# Minibinder variants against a Desulfovibrio cupin protein

The target was a cupin type-2 domain-containing protein from an unclassified Desulfovibrio.

Target sequence: MTNQPPYRIADKERILETADARVTVMTLAPGQAIPVHRHSQVTDTTFCLAGIALVQLFDPDEGLRLTTGERAVAPPDRVHRVSNIGTIPCRLLLVQGPGRYDFLSA

Starting binder: DLELIEKESLKLPSANKEINISIFIYQPKDKKLIMIFIYIVTKDGDFFLDIEIFDSNGNQLKTLSAKTKDKEEIEKMKEEGFEEFKKLASK

Backbone model:
Amino acid sequence: MTNQPPYRIADKERILETADARVTVMTLAPGQAIPVHRHSQVTDTTFCLAGIALVQLFDPDEGLRLTTGERAVAPPDRVHRVSNIGTIPCRLLLVQGPGRYDFLSA
Amino acid sequence: DLELIEKESLKLPSANKEINISIFIYQPKDKKLIMIFIYIVTKDGDFFLDIEIFDSNGNQLKTLSAKTKDKEEIEKMKEEGFEEFKKLASK
Repeated sequence: MTNQPPYRIADKERILETADARVTVMTLAPGQAIPVHRHSQVTDTTFCLAGIALVQLFDPDEGLRLTTGERAVAPPDRVHRVSNIGTIPCRLLLVQGPGRYDFLSA
Repeated sequence: DLELIEKESLKLPSANKEINISIFIYQPKDKKLIMIFIYIVTKDGDFFLDIEIFDSNGNQLKTLSAKTKDKEEIEKMKEEGFEEFKKLASK
């Protein structure tokens, strides 16, 4: 996806991408994470479809444990990290918009 | 016996095209499988459907995807998703 610090994920597929929106499904294996980052314009909504995910938000600090059907929202510039804290693969839906997508290291 | 256990929706509020995303999650009472529909409709009349079936260990058993302006094609794929679920549930 980006050339920010490399991270390993099991699978990623872009369902929809326009100039101002992205909808992506991805799988994180146990222990995998999307590292700490932020987006300058888009709101990043993460739905957990299967497995158990943790969405960590920073400044202020908040941890959101997600199971099937639950979501977490990172507003623009809100630093966050998304990880699989379970023992089986977790499947995520990422809805990123409106606005131009970027991936900025914190 | 397949039940709808979750329905979630999201609208992208300031996009040039309104994008409506619906998530439907189906599960049988024995909870050995889960089937997820991700349905996207744009204001321009595009339909996206992604159907994913998982077992209780998180293994992805089947995926069906379509992008079309033909709503009838989407309805046929929904039917195909339920048929694939029935095949997997009978194993």

All structures, and all gains, losses and neutral effects reported here, were computed rather than measured.

## 1. Ala15Val + Ile25Thr

With Ala15Val + Ile25Thr, the binder was predicted to be a much looser partner than the template (the best design so far, here the starting binder). Binder Ala15, in a loop, had grazed target Asp20, and binder Ile25, on strand 2, had rested against target Thr68. The variant could not be placed reliably on the target. Added loop bulk or lost nonpolar surface could have been responsible.

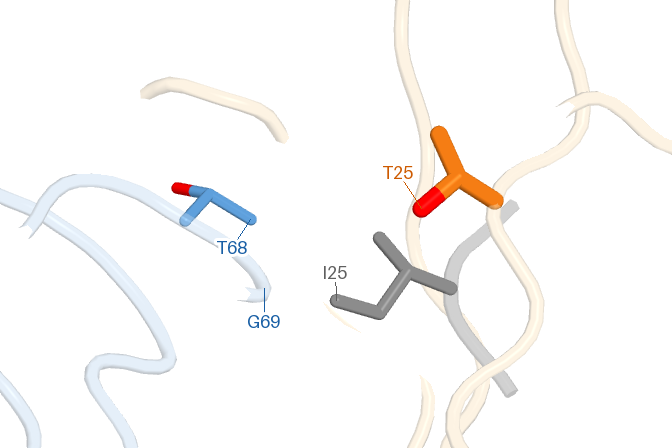
Ile25Thr near target Thr68 and Gly69, with the old side chain gray, the new one orange and target residues blue. In every panel, a dashed line is a polar contact in that particular model; only those that persist from model to model count as bonds in the text.

## 2. Ile38Val

The computed effect of Ile38Val was unfavorable for binding. On binder strand 3, isoleucine had spanned target Ile15 and Leu93, whereas valine reached only Leu93. Valine is shorter by one carbon, so it probably left this hydrophobic patch underfilled.

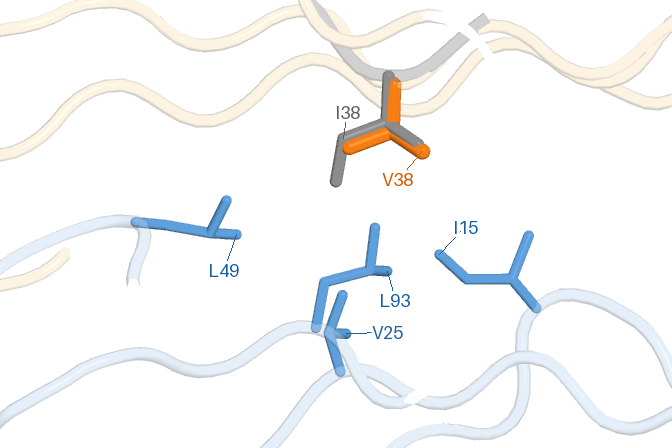
Ile38Val with target Ile15, Val25, Leu49 and Leu93.

## 3. Ile23Leu + Ile40Leu

For Ile23Leu + Ile40Leu, predicted binding was sharply down. Binder Ile23, on strand 2, had lain against target Phe47 and Leu93, and binder Ile40, on strand 3, against target Val23. No trustworthy complex emerged. Leucine matches isoleucine in size but branches farther from the backbone, suggesting that shape mattered at one or both sites.

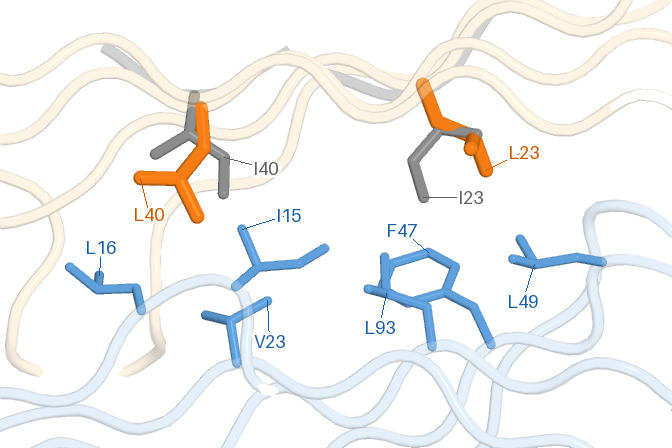
Ile23Leu + Ile40Leu with target Ile15, Leu16, Val23, Phe47, Leu49 and Leu93.

## 4. Ile40Arg

Applied alone, Ile40Arg was predicted to be highly detrimental to binding. The binder's isoleucine had met target Val23, and with arginine there the binding arrangement became uncertain. A long, charged side chain probably could not be accommodated against this nonpolar surface.

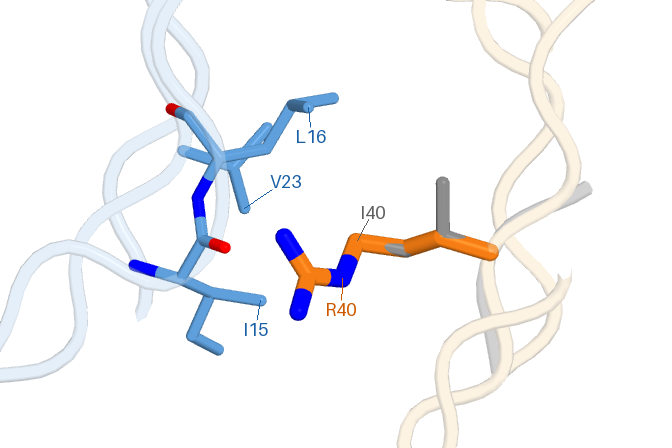
Ile40Arg, with the variant laid onto the template's pose, near target Ile15, Leu16 and Val23.

## 5. Leu10His + Glu52Ile

Leu10His + Glu52Ile came out far behind the template in predicted binding. Binder Leu10, on strand 1, had nestled against target Phe47 and Val95, while binder Glu52, on strand 4, had formed a salt bridge with target Arg91. The variant had no dependable placement. Either the more polar histidine or the removal of the charge could have contributed.

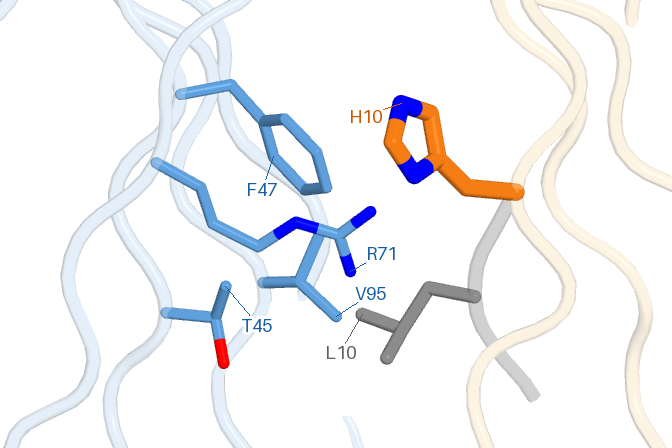
Leu10His, with the variant laid onto the template's pose, near target Thr45, Phe47, Arg71 and Val95.

## 6. Ile40Leu + Gln60Asp

Ile40Leu + Gln60Asp made the binder a looser partner in the model. Binder Leu40 kept the contact with target Val23 and added Ile15 and Leu16. In a binder loop, Asp60 turned a marginal contact with target Arg91 into a salt bridge. Elsewhere, binder Phe54 reached target Ala50, and binder Glu52 came near the like-charged target Glu13.

That repulsion may have offset the gains, but the contacts did not clearly explain the decline. Leu40 was at least compatible with a defined complex, which cast some suspicion on Ile23Leu in variant 3.

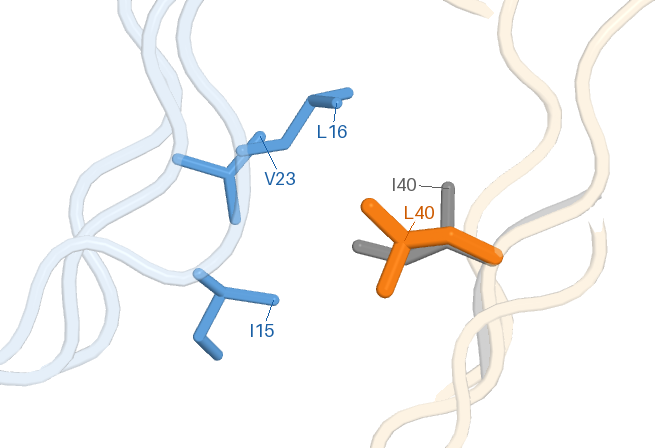
Ile40Leu with target Ile15, Leu16 and Val23.

## 7. Glu8Gln + Leu12Tyr

The predicted effect of Glu8Gln + Leu12Tyr, both on binder strand 1, was strongly unfavorable. Gln8 stayed against target Phe47 but exchanged the salt bridge to target Arg71 for hydrogen bonds to that residue and the Gly69 backbone. Tyr12 retained leucine's contacts with target Ala21 and Gly97, added Val95 and Pro98, and hydrogen-bonded to the Gly97 backbone. The extra contacts may not have compensated for a lost charge pair or an awkwardly large ring.

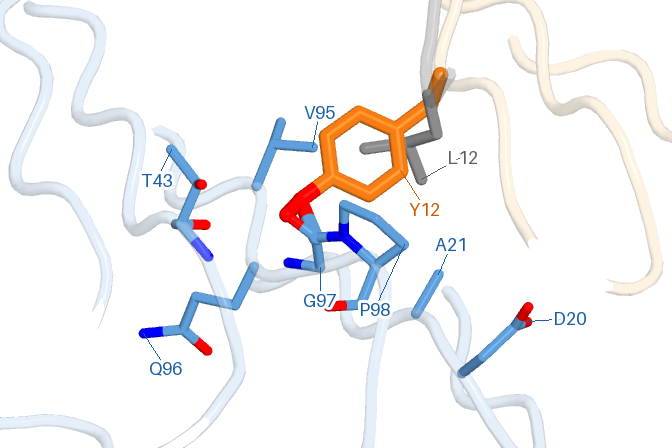
Leu12Tyr with target Asp20, Ala21, Val95, Gly97 and Pro98.

## 8. Ser9Arg + Ile21Met

With Ser9Arg + Ile21Met, computed binding fell steeply. Binder Ser9, on strand 1, had brushed target Arg71, whereas Arg9 made no lasting contact. On binder strand 2, Ile21 had met target Val95, but Met21 lay against Gly97 and Pro98, and the binder adopted a different pose. Repulsion from target Arg71 or a poor fit of the flexible methionine might have displaced it.

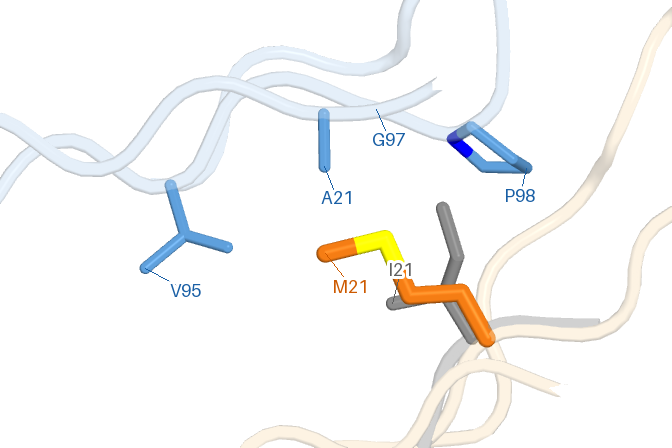
Ile21Met, with the old binder laid onto the new pose, near target Ala21, Val95, Gly97 and Pro98.

## 9. Ile38Ala + Glu52Arg

Applied to the template, Ile38Ala + Glu52Arg was predicted to be detrimental. Binder Ala38 lost hold of target Ile15 and Leu93, and the charge reversal at binder position 52 moved its salt bridge from target Arg91 to Glu13. The pose shifted, with binder Ile19, Ile21 and Ile25 leaving target Leu16, Val95 and Thr68, respectively, as other contacts formed. The decline was consistent with position 38 needing bulk, although the reversal may also have mattered.

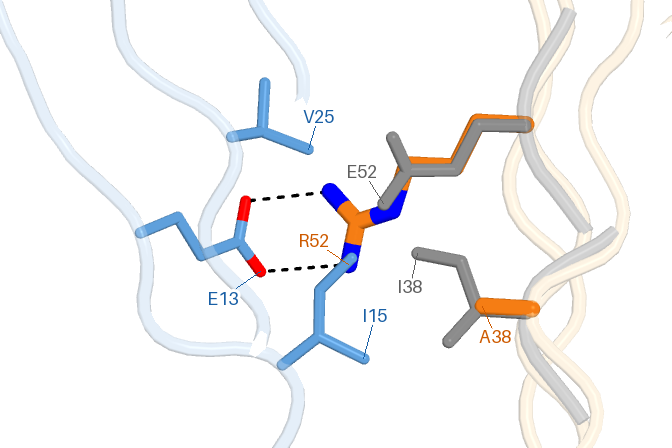
Ile38Ala + Glu52Arg, with the old binder laid onto the new pose, near target Glu13, Ile15 and Val25.

## 10. Gln60Lys

Gln60Lys came out ahead of the template in predicted binding. The binder's loop glutamine had only skimmed target Arg91, whereas lysine formed a salt bridge with target Asp11, which apparently outweighed its proximity to the positive Arg91. Elsewhere, binder Glu6 met target Thr68, binder Glu8 met target Gly69, and binder Ser14 gained a hydrogen bond to target Asp20. This variant became the template.

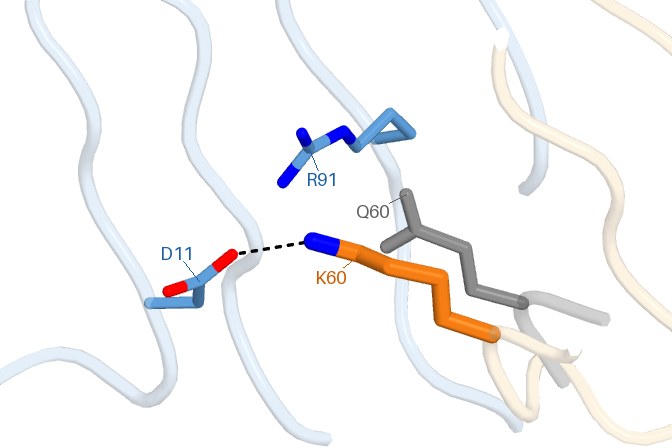
Gln60Lys with target Asp11 and Arg91.

## 11. Leu10Ala

With Leu10Ala, the target was expected to find the binder a far looser partner. Binder Leu10 had covered target Thr45, Phe47 and Val95, while alanine retained only a glancing contact with Phe47. This single edit suggested that a sizeable nonpolar side chain here anchored strand 1, in keeping with variant 5.

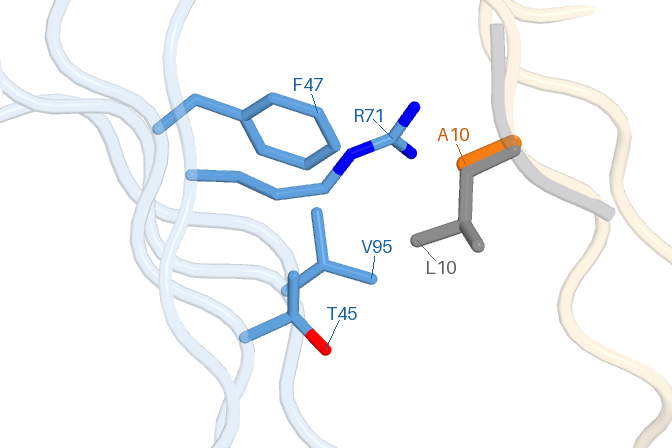
Leu10Ala with target Thr45, Phe47, Arg71 and Val95.

## 12. Leu12Val + Ile25Leu

The modelled effect of Leu12Val + Ile25Leu on binding was highly unfavorable. In the template, binder Leu12 lay against target Gly97 and Pro98, and binder Ile25 against target Leu49 and Thr68. The variant yielded no convincing complex. Both edits preserved hydrophobicity, so reach or branching probably mattered at one or both positions.

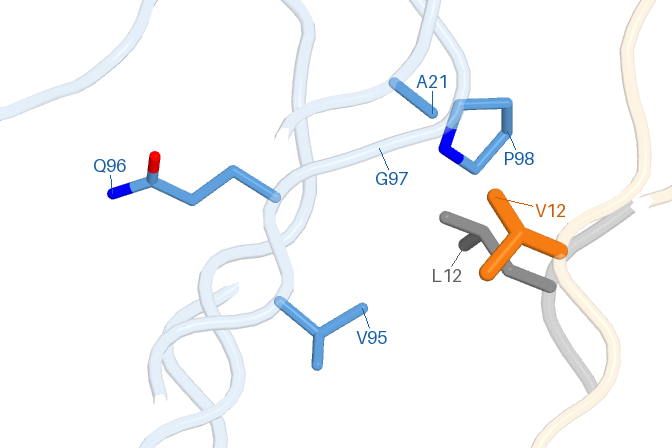
Leu12Val with target Ala21, Val95, Gly97 and Pro98.

## 13. Ser56Lys

For Ser56Lys, predicted binding was essentially flat. Serine and lysine at this binder loop position both made only slight contact with target Ile88, so the added charge apparently found no partner. The edit was not retained.

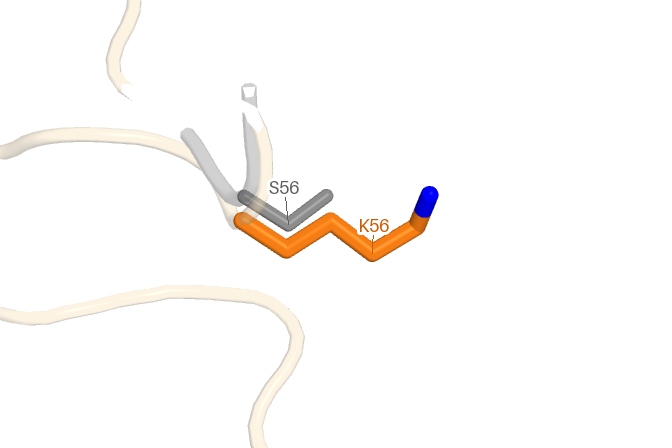
Ser56Lys, with no target residue close enough to be drawn.

## 14. Ser14Asn

Applied to this binder, Ser14Asn was predicted to be severely detrimental. The loop serine had hydrogen-bonded to target Asp20, and asparagine touched that residue without forming the bond. The short hydroxyl side chain probably offered a geometry that the longer amide could not reproduce.

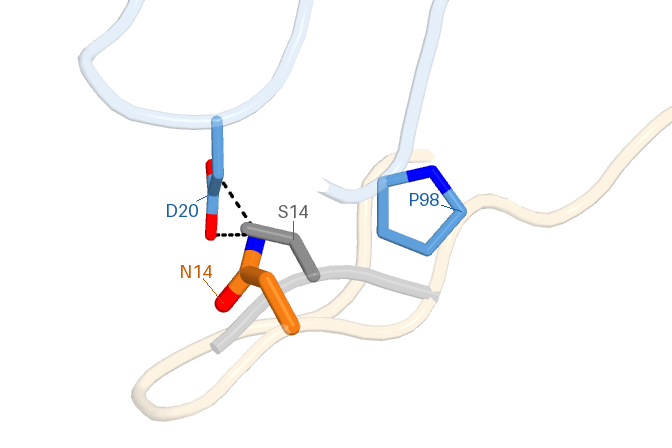
Ser14Asn with target Asp20 and Pro98.

## 15. Leu12Gln + Glu52Leu

Leu12Gln + Glu52Leu finished far behind the template in computed binding. Binder Gln12 kept target Pro98 but lost Gly97. Binder Leu52 met target Ile15, giving up both the salt bridge to Arg91 and the unfavorable approach to Glu13. The binder also docked differently. A polar group at position 12 or the missing salt bridge could have undermined the earlier pose.

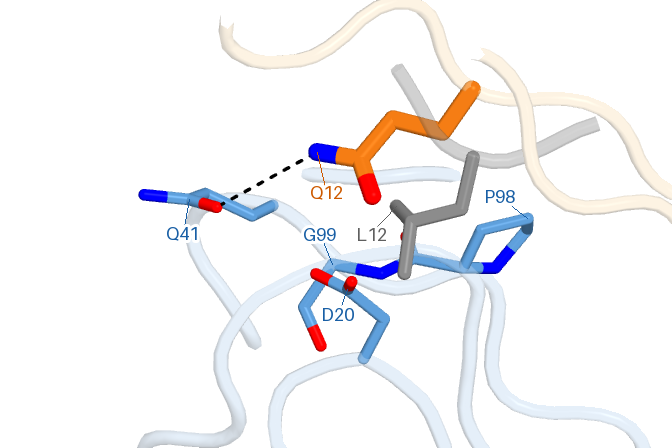
Leu12Gln, with the old binder laid onto the new pose, near target Asp20, Gln41, Pro98 and Gly99.

## 16. Phe54Leu + Gly58Asn

Phe54Leu + Gly58Asn made the binder a tighter predicted partner. On binder strand 4, Phe54 had leaned on target Arg91, whereas Leu54 only grazed Ala50 and Arg91. In the following loop, Gly58 had scarcely reached target Ile88 and Pro89, while Asn58 settled against both and hydrogen-bonded to the Pro89 backbone. Binder Phe48 gained target Ile15, and binder Ile19 lost target Leu16.

The new loop contacts offered a plausible explanation, but neither edit was examined alone. Both were carried into the template alongside Gln60Lys.

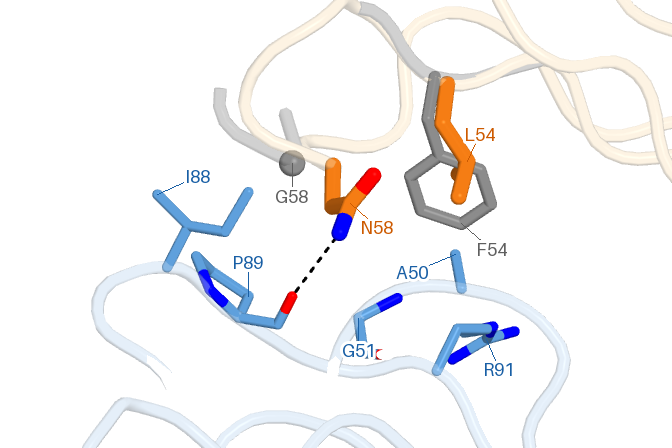
Phe54Leu + Gly58Asn with target Ala50, Gly51, Ile88, Pro89 and Arg91.

## 17. Val41Glu + Asp50Leu

The computed effect of Val41Glu + Asp50Leu was neutral. Binder position 41, on strand 3, had no persistent target contact with either side chain. On strand 4, binder Asp50 had touched target Ile15 near the like-charged Glu13, whereas Leu50 met target Val25. Binder Ile19 regained target Leu16, but binder Ile38 lost target Ile15 and binder Phe48 lost Leu16. Gains and losses may have cancelled, and the template stood.

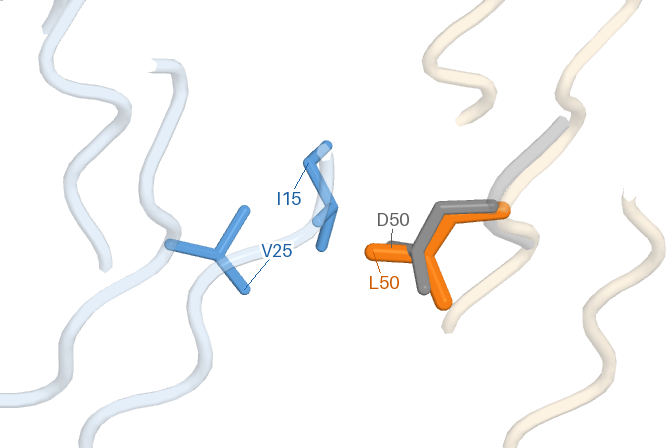
Asp50Leu with target Ile15 and Val25.

## 18. Glu6Phe

With Glu6Phe, predicted binding stayed about the same. On binder strand 1, glutamate had touched target Thr68 and Gly69, and phenylalanine kept only Gly69. Nearby contacts rearranged: binder Glu8 moved from target Gly69 to Phe47, binder Ser9 lost its backbone hydrogen bond to target Arg71, and binder Leu10 left target Thr45. Binder Ile19 regained target Leu16. The ring offered no apparent net advantage and was not kept.

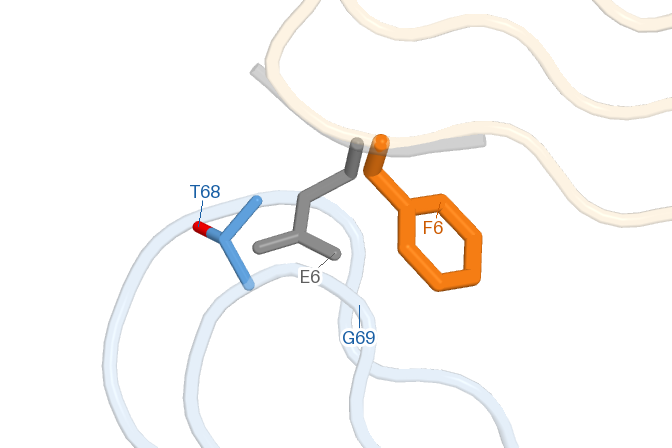
Glu6Phe with target Thr68 and Gly69.

## 19. Met35Ile + Asp50Leu

Applied to the template, Met35Ile + Asp50Leu was predicted to be neutral for binding. Binder position 35, on strand 3, did not engage the target before or after. Binder Leu50 again exchanged target Ile15 and Glu13 for Val25. Binder Ile19 regained target Leu16, while binder Ile38 and Phe48 both lost target Ile15. As in variant 17, relief of charge repulsion may have been offset by poorer neighboring contacts, and the template was unchanged.

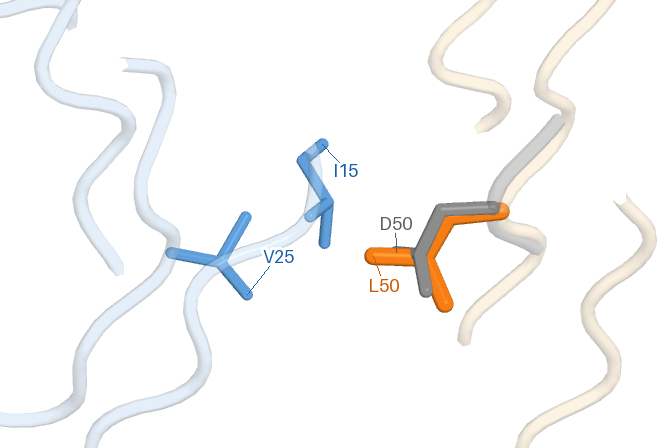
Asp50Leu with target Ile15 and Val25.

## Final design and target preferences

The best design was variant 16, which differed from the start by Phe54Leu + Gly58Asn + Gln60Lys. Its predicted binding was far better than that of the starting binder, and its interface was modelled with confidence.

Final binder: DLELIEKESLKLPSANKEINISIFIYQPKDKKLIMIFIYIVTKDGDFFLDIEILDSNNNKLKTLSAKTKDKEEIEKMKEEGFEEFKKLASK

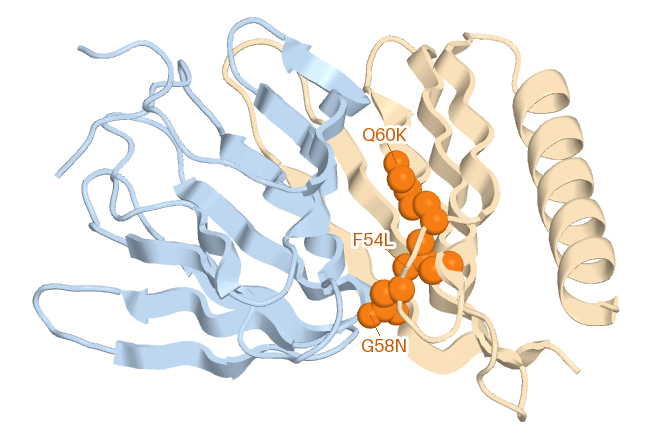
The final complex, with the target pale blue, the binder pale orange and side chains that differ from the start as orange spheres.

The predictions favored keeping the binder's hydrophobic strand residues closely fitted to the target's nonpolar strands. Single edits supported Leu10 against target Phe47 and Val95, Ile38 against target Ile15 and Leu93, and a nonpolar residue such as Ile40 against target Val23. Binder Leu12, Ile21, Ile23 and Ile25 also appeared worth preserving, although they were changed only in paired edits. Binder Ile36 and Phe48 completed this surface but were never varied.

Around that core, the predictions favored well-placed polar groups: binder Ser14 for target Asp20, binder Lys60 for target Asp11, and binder Asn58, introduced together with Leu54, for the target Pro89 backbone. Paired edits also suggested keeping binder Glu8 and Glu52 opposite target Arg71 and Arg91. The changes tried at binder positions 6, 35, 41, 50 and 56 made little computed difference.

The predictions argued against shortening core side chains, placing charge among them, or replacing the hydroxyl of binder Ser14 with an amide. Even swaps between similar hydrophobic residues fared poorly in the core, and additional contacts alone did not ensure better predicted binding.